# Side-chain swaps in a minibinder against an RsbRD N-terminal domain

The binder covers a mostly helical surface, with adjoining loops and the chain's N-terminus, on a bacterial RsbT co-antagonist protein RsbRD N-terminal domain-containing protein. Hydrophobic and charged side chains share this surface.

Target: MVSQRLIDLVERSGEELTNRLVKDLLAREETRHLRELRHNRLYAQVYDVYNMLNSWLNSAMTKGKIVEHYVEMGREKYNEGIPLSEVIMTLMLIKRHLWLFAIEKKVFEPERNVENVLELNNRVVFFFDRIIWCVSVGYEGEQKEDTYRA

Starting binder, 70 residues: MKEFLKKLTLDQAERLYNATYRGLQEAEDMLYFHPKISKKARKYYKKRAKKLAKLLKLVAEAVMKKEAEQ

Here is the predicted structure of the unmutated complex.
């Protein structure tokens, strides 16, 4: 089952995926404000996204908890002074790195039916679309509260 | 349900998995990403999501078992 092969890959390779992504983020001008975070905090946040994706794909976690988690992440990023565009870029790069890694590790080559790969891609895209929306809600909500208090 | 799943071909089990996942995803969209739903509708989708999550696990196990038999 192609979805299980991706889940298994992420589970056994979460540290490698996270290391590659963090290295890329710290090298990019587009995400330069992430350099202000402690390395272990950035690492943990990226690693957590890969774990949450696995929980999403295997339905091991309630979607309400995922919503709450990423709304709170949005508030935190506002208060840390990280531009919302960099938070979104980070999530987009996590998705891209995952897809390229899965191609590199030949997750899709055994698949007999292209429809199953398309369905898996739709599930992964849906996860990232939803958490990007949740982060944006949390960020904008915190920004509005800050303006009100001011 | 397990007896029904045993009778499916691998292709049929995979199609059932995909359909079950889409149904679960739609129910969860109504619960967590729709701005306002009625109390009655929320109860309906919560019950439906719970049933589909349970079914999804059974179908996933059946697909993986059928793959191992090939």
């Amino acid at each position: 089952m192609v979805s299980q092969r991706l889940i298994d890959l992420v589970e056994r390779s979460g540290e490698e995926l996270t290391n590659r992504l963090v290295k890329d983020l710290l090298a990019r001008e587009e995400t330069r404000h992430l350099r202000e975070l402690r390395h272990n905090r950035l690492y943990a946040q990226v690693y957590d996204v890969y774990n949450m994706l696995n929980s999403w794909l295997n339905s091991a976690m309630t979607k309400g908890k995922i919503v709450e988690h990423y709304v709170e992440m949005g508030r935190e990023k506002y208060n840390e002074g990280i531009p919302l565009s960099e938070v979104i870029m980070t999530l987009m790069l996590i998705k891209r790195h995952l897809w390229l890694f899965a191609i590199e590790k030949k997750v899709f080559e055994p698949e007999r039916n292209v429809e199953n790969v398309l369905e898996l891609n739709n599930r992964v895209v849906f996860f990232f679309d939803r958490i990007i929306w949740c982060v944006s809600v949390g960020y904008e909500g915190e920004q509005k509260e800050d303006t009100y208090r001011a | 349900m397990k007896e029904f799943l045993k009778k499916l071909t691998l292709d049929q089990a995979e199609r059932l998995y995909n359909a079950t996942y889409r149904g679960l995803q739609e129910a969860e969209d109504m619960l967590y990403f729709h701005p306002k739903i009625s109390k009655k509708a929320r109860k309906y989708y919560k019950k439906r999501a719970k049933k589909l999550a349970k079914l999804l696990k059974l179908v996933a196990e059946a697909v993986m078992k059928k793959e191992a038999e090939q």

All structures and binding outcomes here are computational estimates, and none has been measured. Each step changes the binder and compares it with the reference, the best design so far.

## Y to W at position 17

Q: What does a larger ring do here in helix 2?

A: It is predicted to impair binding. Y17 lies against target M1 and R123, while the variant cannot be placed reliably. The bulkier ring may fit poorly.

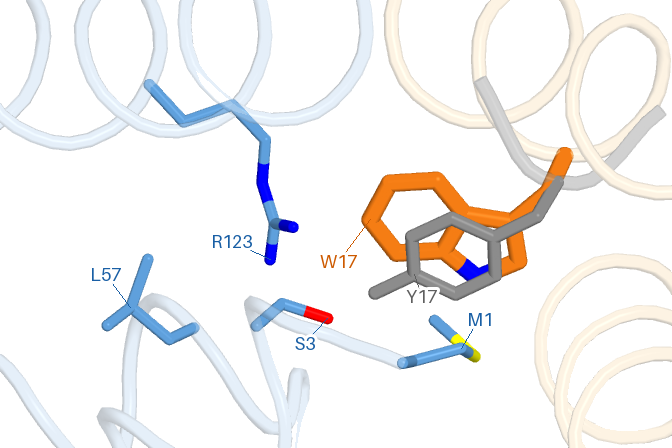
Y to W at position 17 (old side chain gray, new orange), with target M1, S3, L57 and R123 in blue. These views use one predicted model apiece and draw its polar contacts as dashes; a bond that most other predictions lack is treated as absent in the text.

## E to M at position 28

Q: What if this helix 2 acid turns hydrophobic?

A: Predicted affinity falls sharply. E28 forms a salt bridge with target K63, which methionine cannot do. The variant's placement is uncertain, so that pair may help anchor this reference.

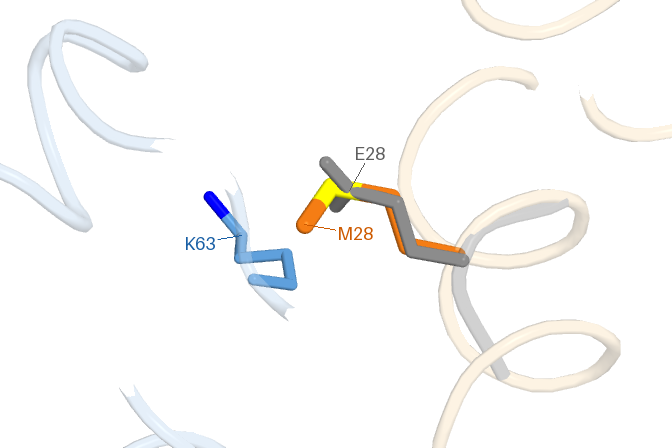
E to M at position 28, overlaid on the earlier pose, with target K63.

## E to Q at position 14, R to I at position 22

Q: What follows from removing two helix 2 charges?

A: The variant is predicted to bind worse, with no dependable pose. E14 pairs with target R112 and hydrogen-bonds to N116, while R22 pairs with target E119. Losing either salt bridge could be responsible.

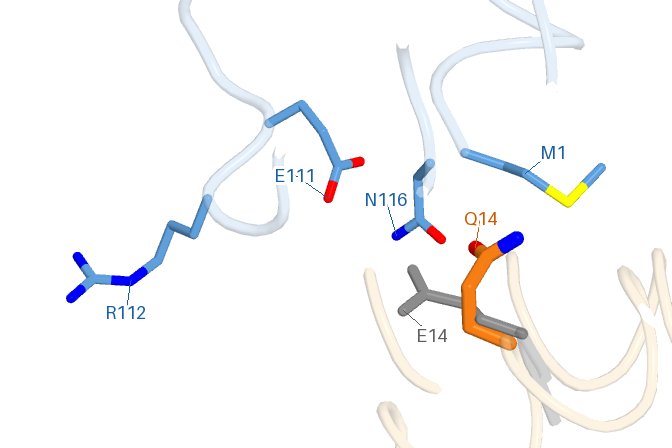
E to Q at position 14, with target E111, R112 and N116.

## Y to W at position 21

Q: How does tryptophan fare one turn beyond position 17?

A: Predicted affinity holds steady. Y21 hydrogen-bonds to the backbone of target W56, whereas W21 packs against that residue, and both touch target R123. The trade seems even, and tyrosine stays.

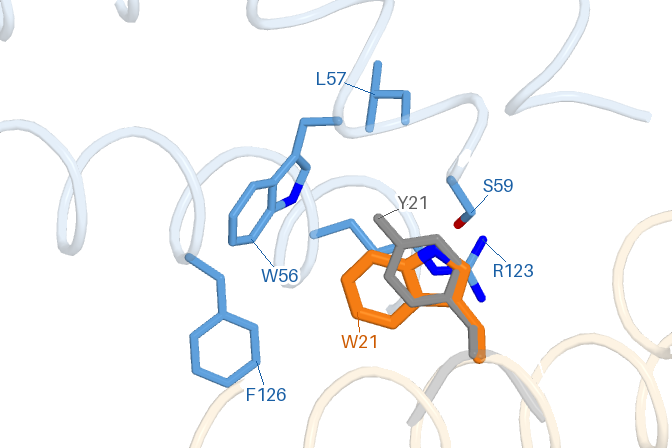
Y to W at position 21, with target W56, L57, S59 and R123.

## Q to E at position 25

Q: What does an added acid do midway along helix 2?

A: It is predicted to improve binding and enters the reference. Both side chains rest on target F126, so the contacts do not explain the gain.

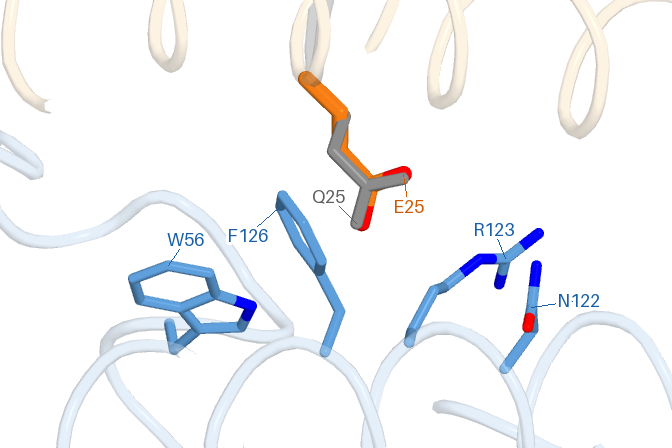
Q to E at position 25, with target W56, N122, R123 and F126.

## E to M at position 28

Q: With E25 present, how does methionine fare?

A: The swap is computed to be strongly unfavorable, again without a trustworthy pose. E25 apparently cannot make up for the lost bridge to target K63.

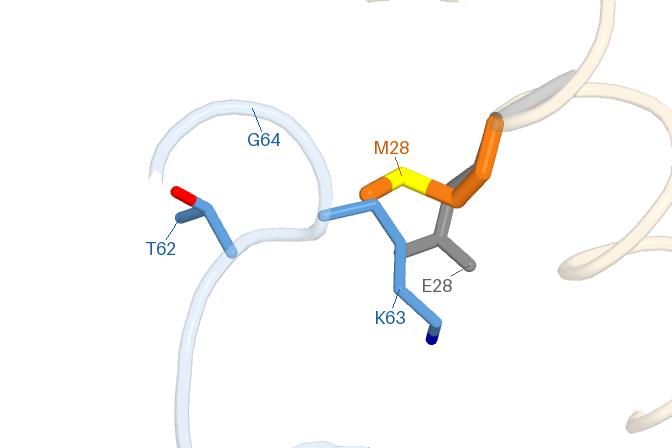
E to M at position 28, overlaid on the earlier pose, with target T62, K63 and G64.

## E to D at position 14, A to V at position 60

Q: What about a shorter acid in helix 2 and more bulk in helix 3?

A: Predicted affinity is lower. D14 keeps the hydrogen bond to target N116 but loses the bridge to R112, and remains near the like-charged E111. V60 touches target M1 as alanine does. Binder Y17 gains hydrogen bonds to target S3 and R123. Shorter reach at 14 may be the cost, though neither swap is isolated.

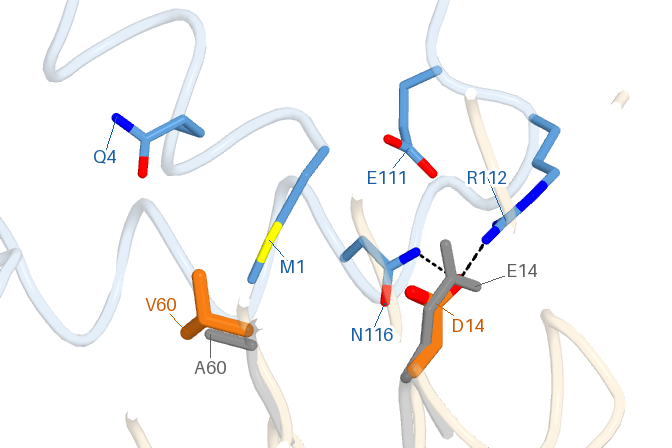
E to D at position 14 and A to V at position 60, with target M1, Q4, E111, R112 and N116.

## E to Q at position 28, A to V at position 60

Q: Can an amide replace the acid, alongside valine?

A: This pair is predicted to bind far worse, and its pose is unresolved. Glutamine keeps glutamate's shape without the charge that attracts target K63. That echoes the methionine results, though V60, where alanine meets target M1, may contribute.

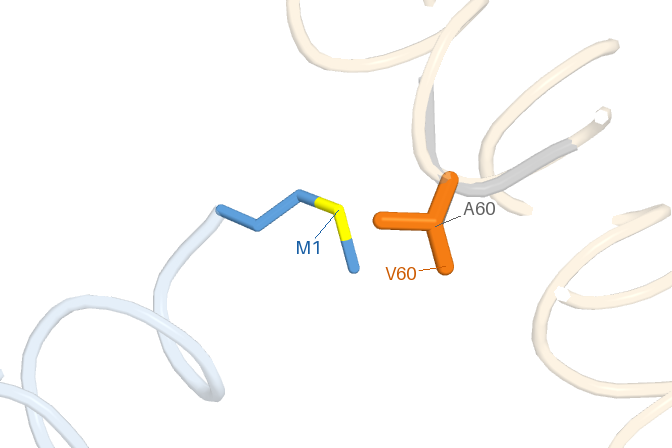
A to V at position 60, overlaid on the earlier pose, with target M1.

## L to K at position 10, E to L at position 28

Q: What if helix 2 gains one charge and loses another?

A: Predicted affinity drops steeply, with no reliable placement. L10 only grazes target R112, which might repel a lysine. L28 gives up the bridge to target K63, the likelier cause given the earlier steps.

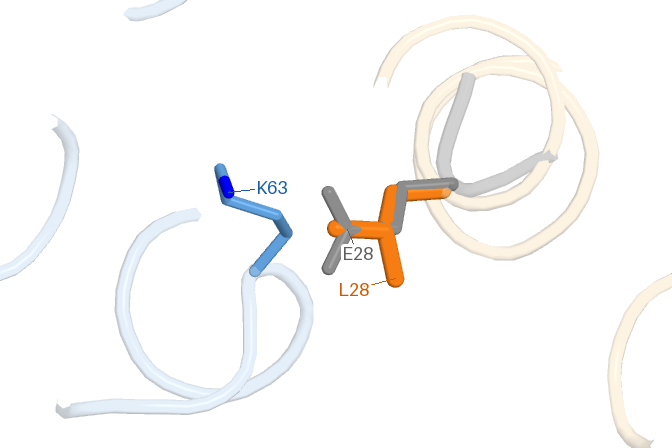
E to L at position 28, overlaid on the earlier pose, with target K63.

## A to K at position 60

Q: How does a long, basic side chain suit helix 3?

A: Predicted affinity rises, and K60 is kept. It preserves alanine's contact with target M1 and adds hydrogen bonds to target Q4 and N58. Lysine plausibly offers both a hydrocarbon stem for packing and a polar tip that valine lacks.

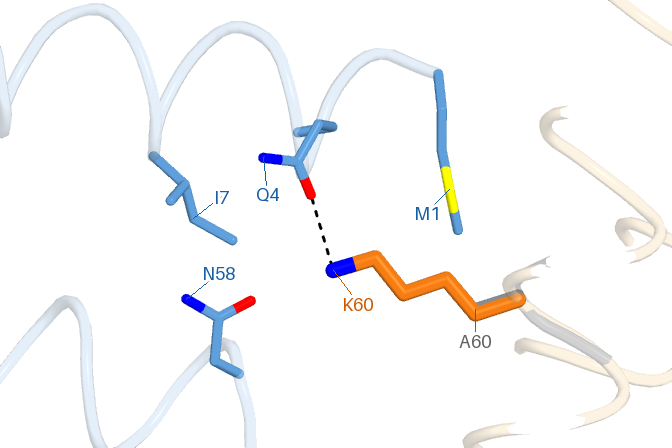
A to K at position 60, with target M1, Q4, I7 and N58.

## Q to E at position 12

Q: What does an acid do early in helix 2?

A: Predicted binding is essentially unchanged, so Q12 stays. Neither side chain makes lasting contact with the target.

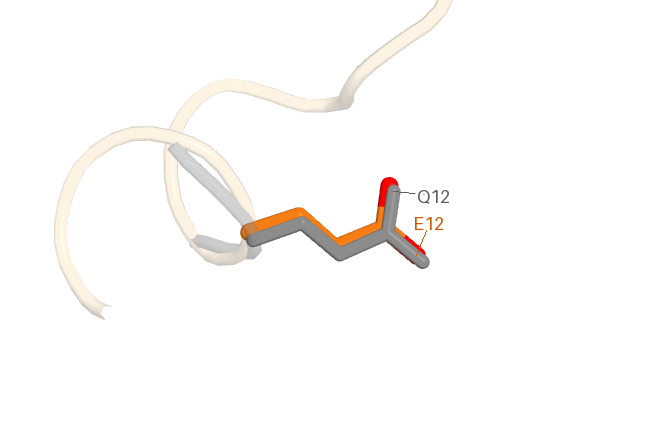
Q to E at position 12, with no target residue close enough to draw.

## R to M at position 15, E to L at position 67

Q: What if helices 2 and 3 each trade a charge for a hydrophobic group?

A: The pair is computed to be unfavorable. Position 15 has no stable target contact either way. L67 still touches target M1 but loses glutamate's hydrogen bond to its backbone, a possible cause.

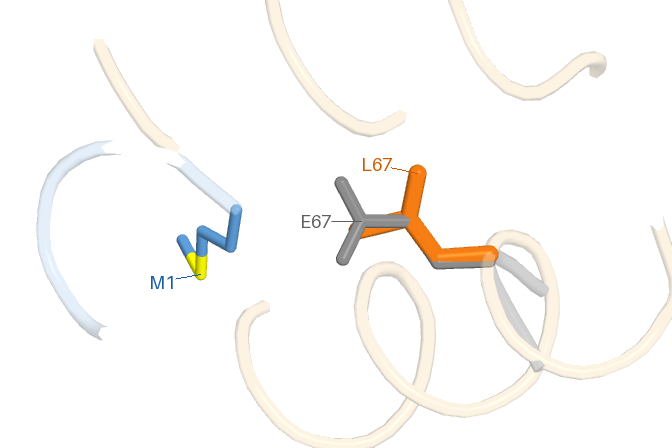
E to L at position 67, with target M1.

## D to N at position 11

Q: What happens when this helix 2 acid is neutralized?

A: Predicted affinity is about the same, and D11 stays. Its starting salt bridge to target R112 is no longer steady in this reference, and N11 merely brushes target R112 and N113.

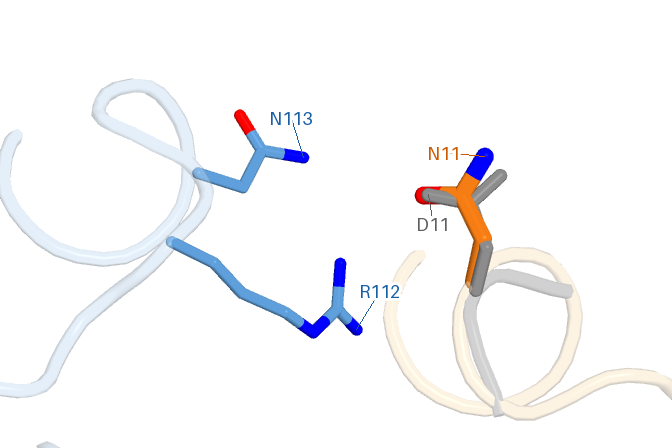
D to N at position 11, with target R112 and N113.

## L to Y at position 24, E to M at position 28

Q: What do these swaps, one turn apart in helix 2, do together?

A: They are predicted to improve binding, and both are carried forward. L24 only skims target S59, whereas Y24 packs against S59 and W56. M28 leaves target K63 for W56, which binder Y21 and E25 now also pack against.

Methionine alone is strongly unfavorable in the earlier predictions, so a hydrophobic cluster around target W56 may now compensate for the salt bridge. Y24 is never tested alone, and K60 has also arrived since, so credit cannot be divided.

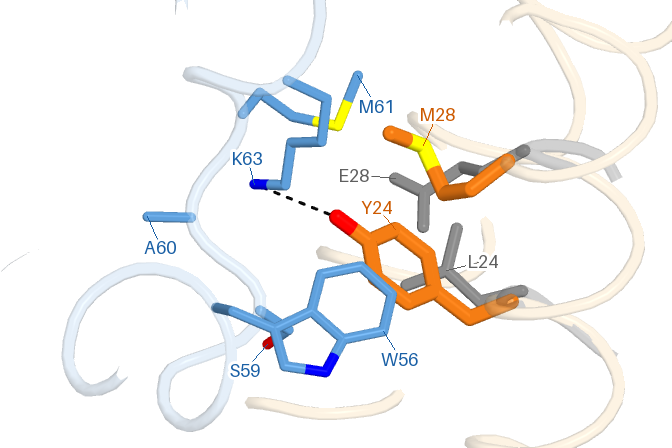
L to Y at position 24 and E to M at position 28, with target W56, S59, M61 and K63.

## E to F at position 3, R to K at position 22

Q: What about a ring in helix 1 and a different base in helix 2?

A: Predicted affinity falls. Position 3 makes no persistent target contact before or after, and K22 keeps arginine's bridge to target E119. The contacts leave this loss unexplained.

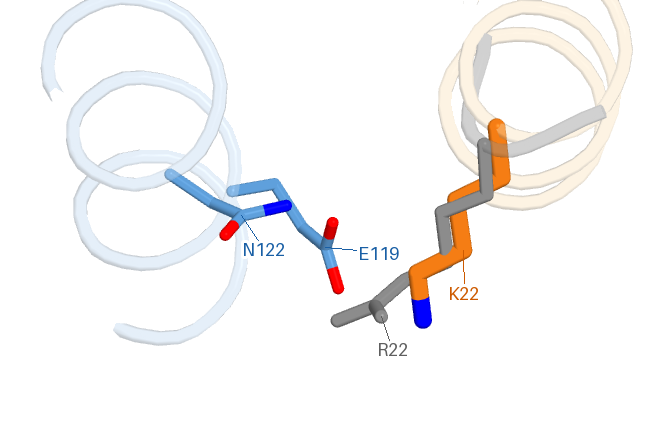
R to K at position 22, with target E119 and N122.

## Y to W at position 21

Q: How does tryptophan fare with Y24 and M28 present?

A: This time it is predicted to bind better, and it joins the reference. W21 gives up the backbone hydrogen bond to target W56, keeps packing on W56 and R123, and adds L57 and S59. The broader ring probably benefits from its changed neighbors, since the same swap is neutral earlier.

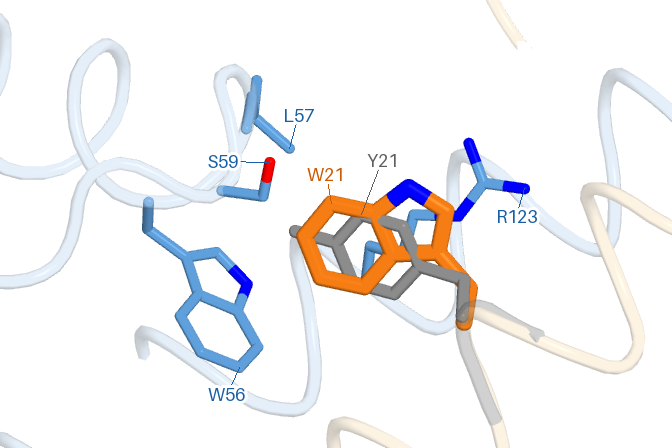
Y to W at position 21, with target W56, L57, S59 and R123.

## Y to L at position 24, Y to Q at position 32

Q: What if helix 2 gives up two rings?

A: Predicted affinity is much lower, and the binder shifts. Position 24 moves from target W56 to target A60, and binder M28 loses W56 too. Y32 covers target K63, G64 and V67, while Q32 scarcely reaches V67. Either ring, or both, may hold the pose.

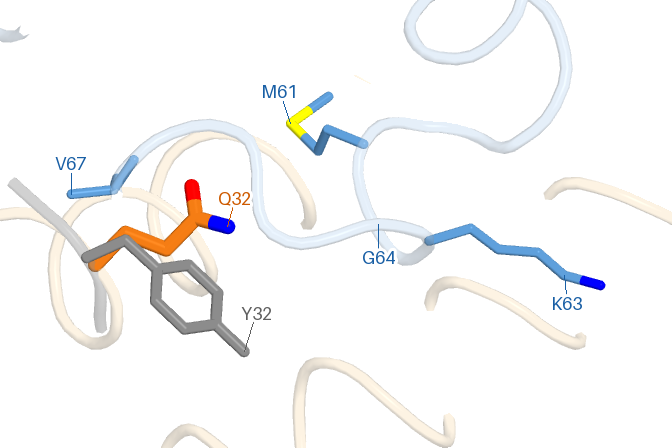
Y to Q at position 32, with target M61, K63, G64 and V67.

## K to N at position 51, A to D at position 53

Q: What do these two helix 3 swaps do?

A: Predicted affinity stays about level, so neither is kept. Position 51 has no steady target partner. D53 hydrogen-bonds to target S59, which alanine hardly touches, but the gain may be offset by stripping water from the acid.

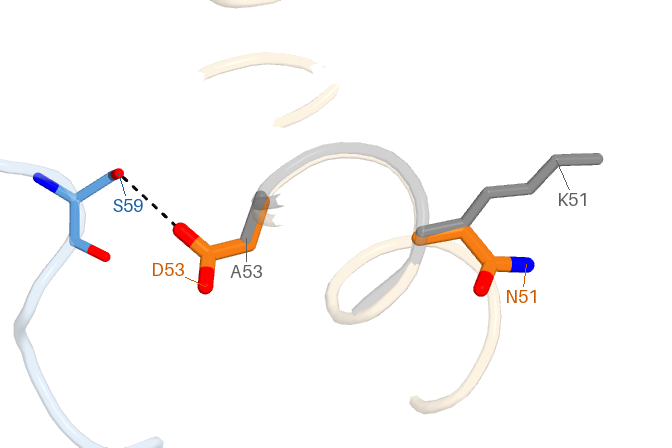
A to D at position 53 and K to N at position 51, with target S59.

## The resulting design

The best design carries W21, Y24, E25, M28 and K60. It is predicted to bind far better than the start, with a confidently modelled interface.

Final binder: MKEFLKKLTLDQAERLYNATWRGYEEAMDMLYFHPKISKKARKYYKKRAKKLAKLLKLVKEAVMKKEAEQ

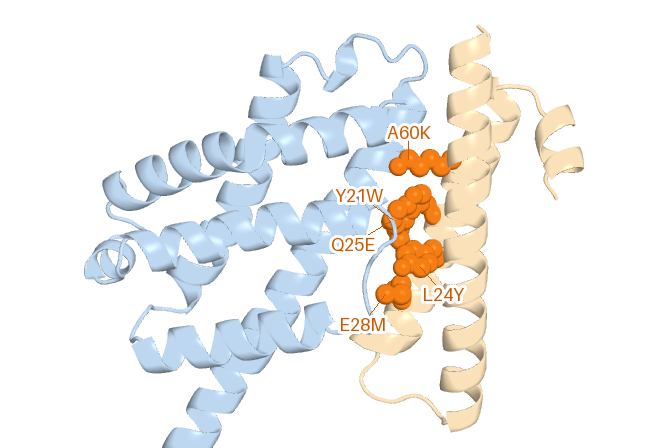
The final complex, with the target pale blue, the binder pale orange and side chains changed from the start as orange spheres.

## What this target wants

The predictions favor a hydrophobic cluster around target W56, with aromatics at binder positions 21 and 24 and methionine at 28. Without Y24, they favor an acid at 28 facing target K63. Binder Y32 and F33 extend the packing over target V67, with F33 also reaching W133, though it is never varied.

Favored polar residues on the binder are E14 for target N116, N18 for N116 and R123, R22 for E119, and D29 for R130. Binder E25 packs on target W56 and F126 and ends up hydrogen-bonded to N122.

Around target M1, the predictions favor binder Y17, V63 and M64 for packing, K60 to reach target Q4, and E67 for the backbone hydrogen bond.

They disfavor tryptophan at 17, removing the acid at 28 on its own, and losing the rings at 24 and 32 together. Swaps at 14, 22 and 67 also warrant caution, although each is tested only in a pair.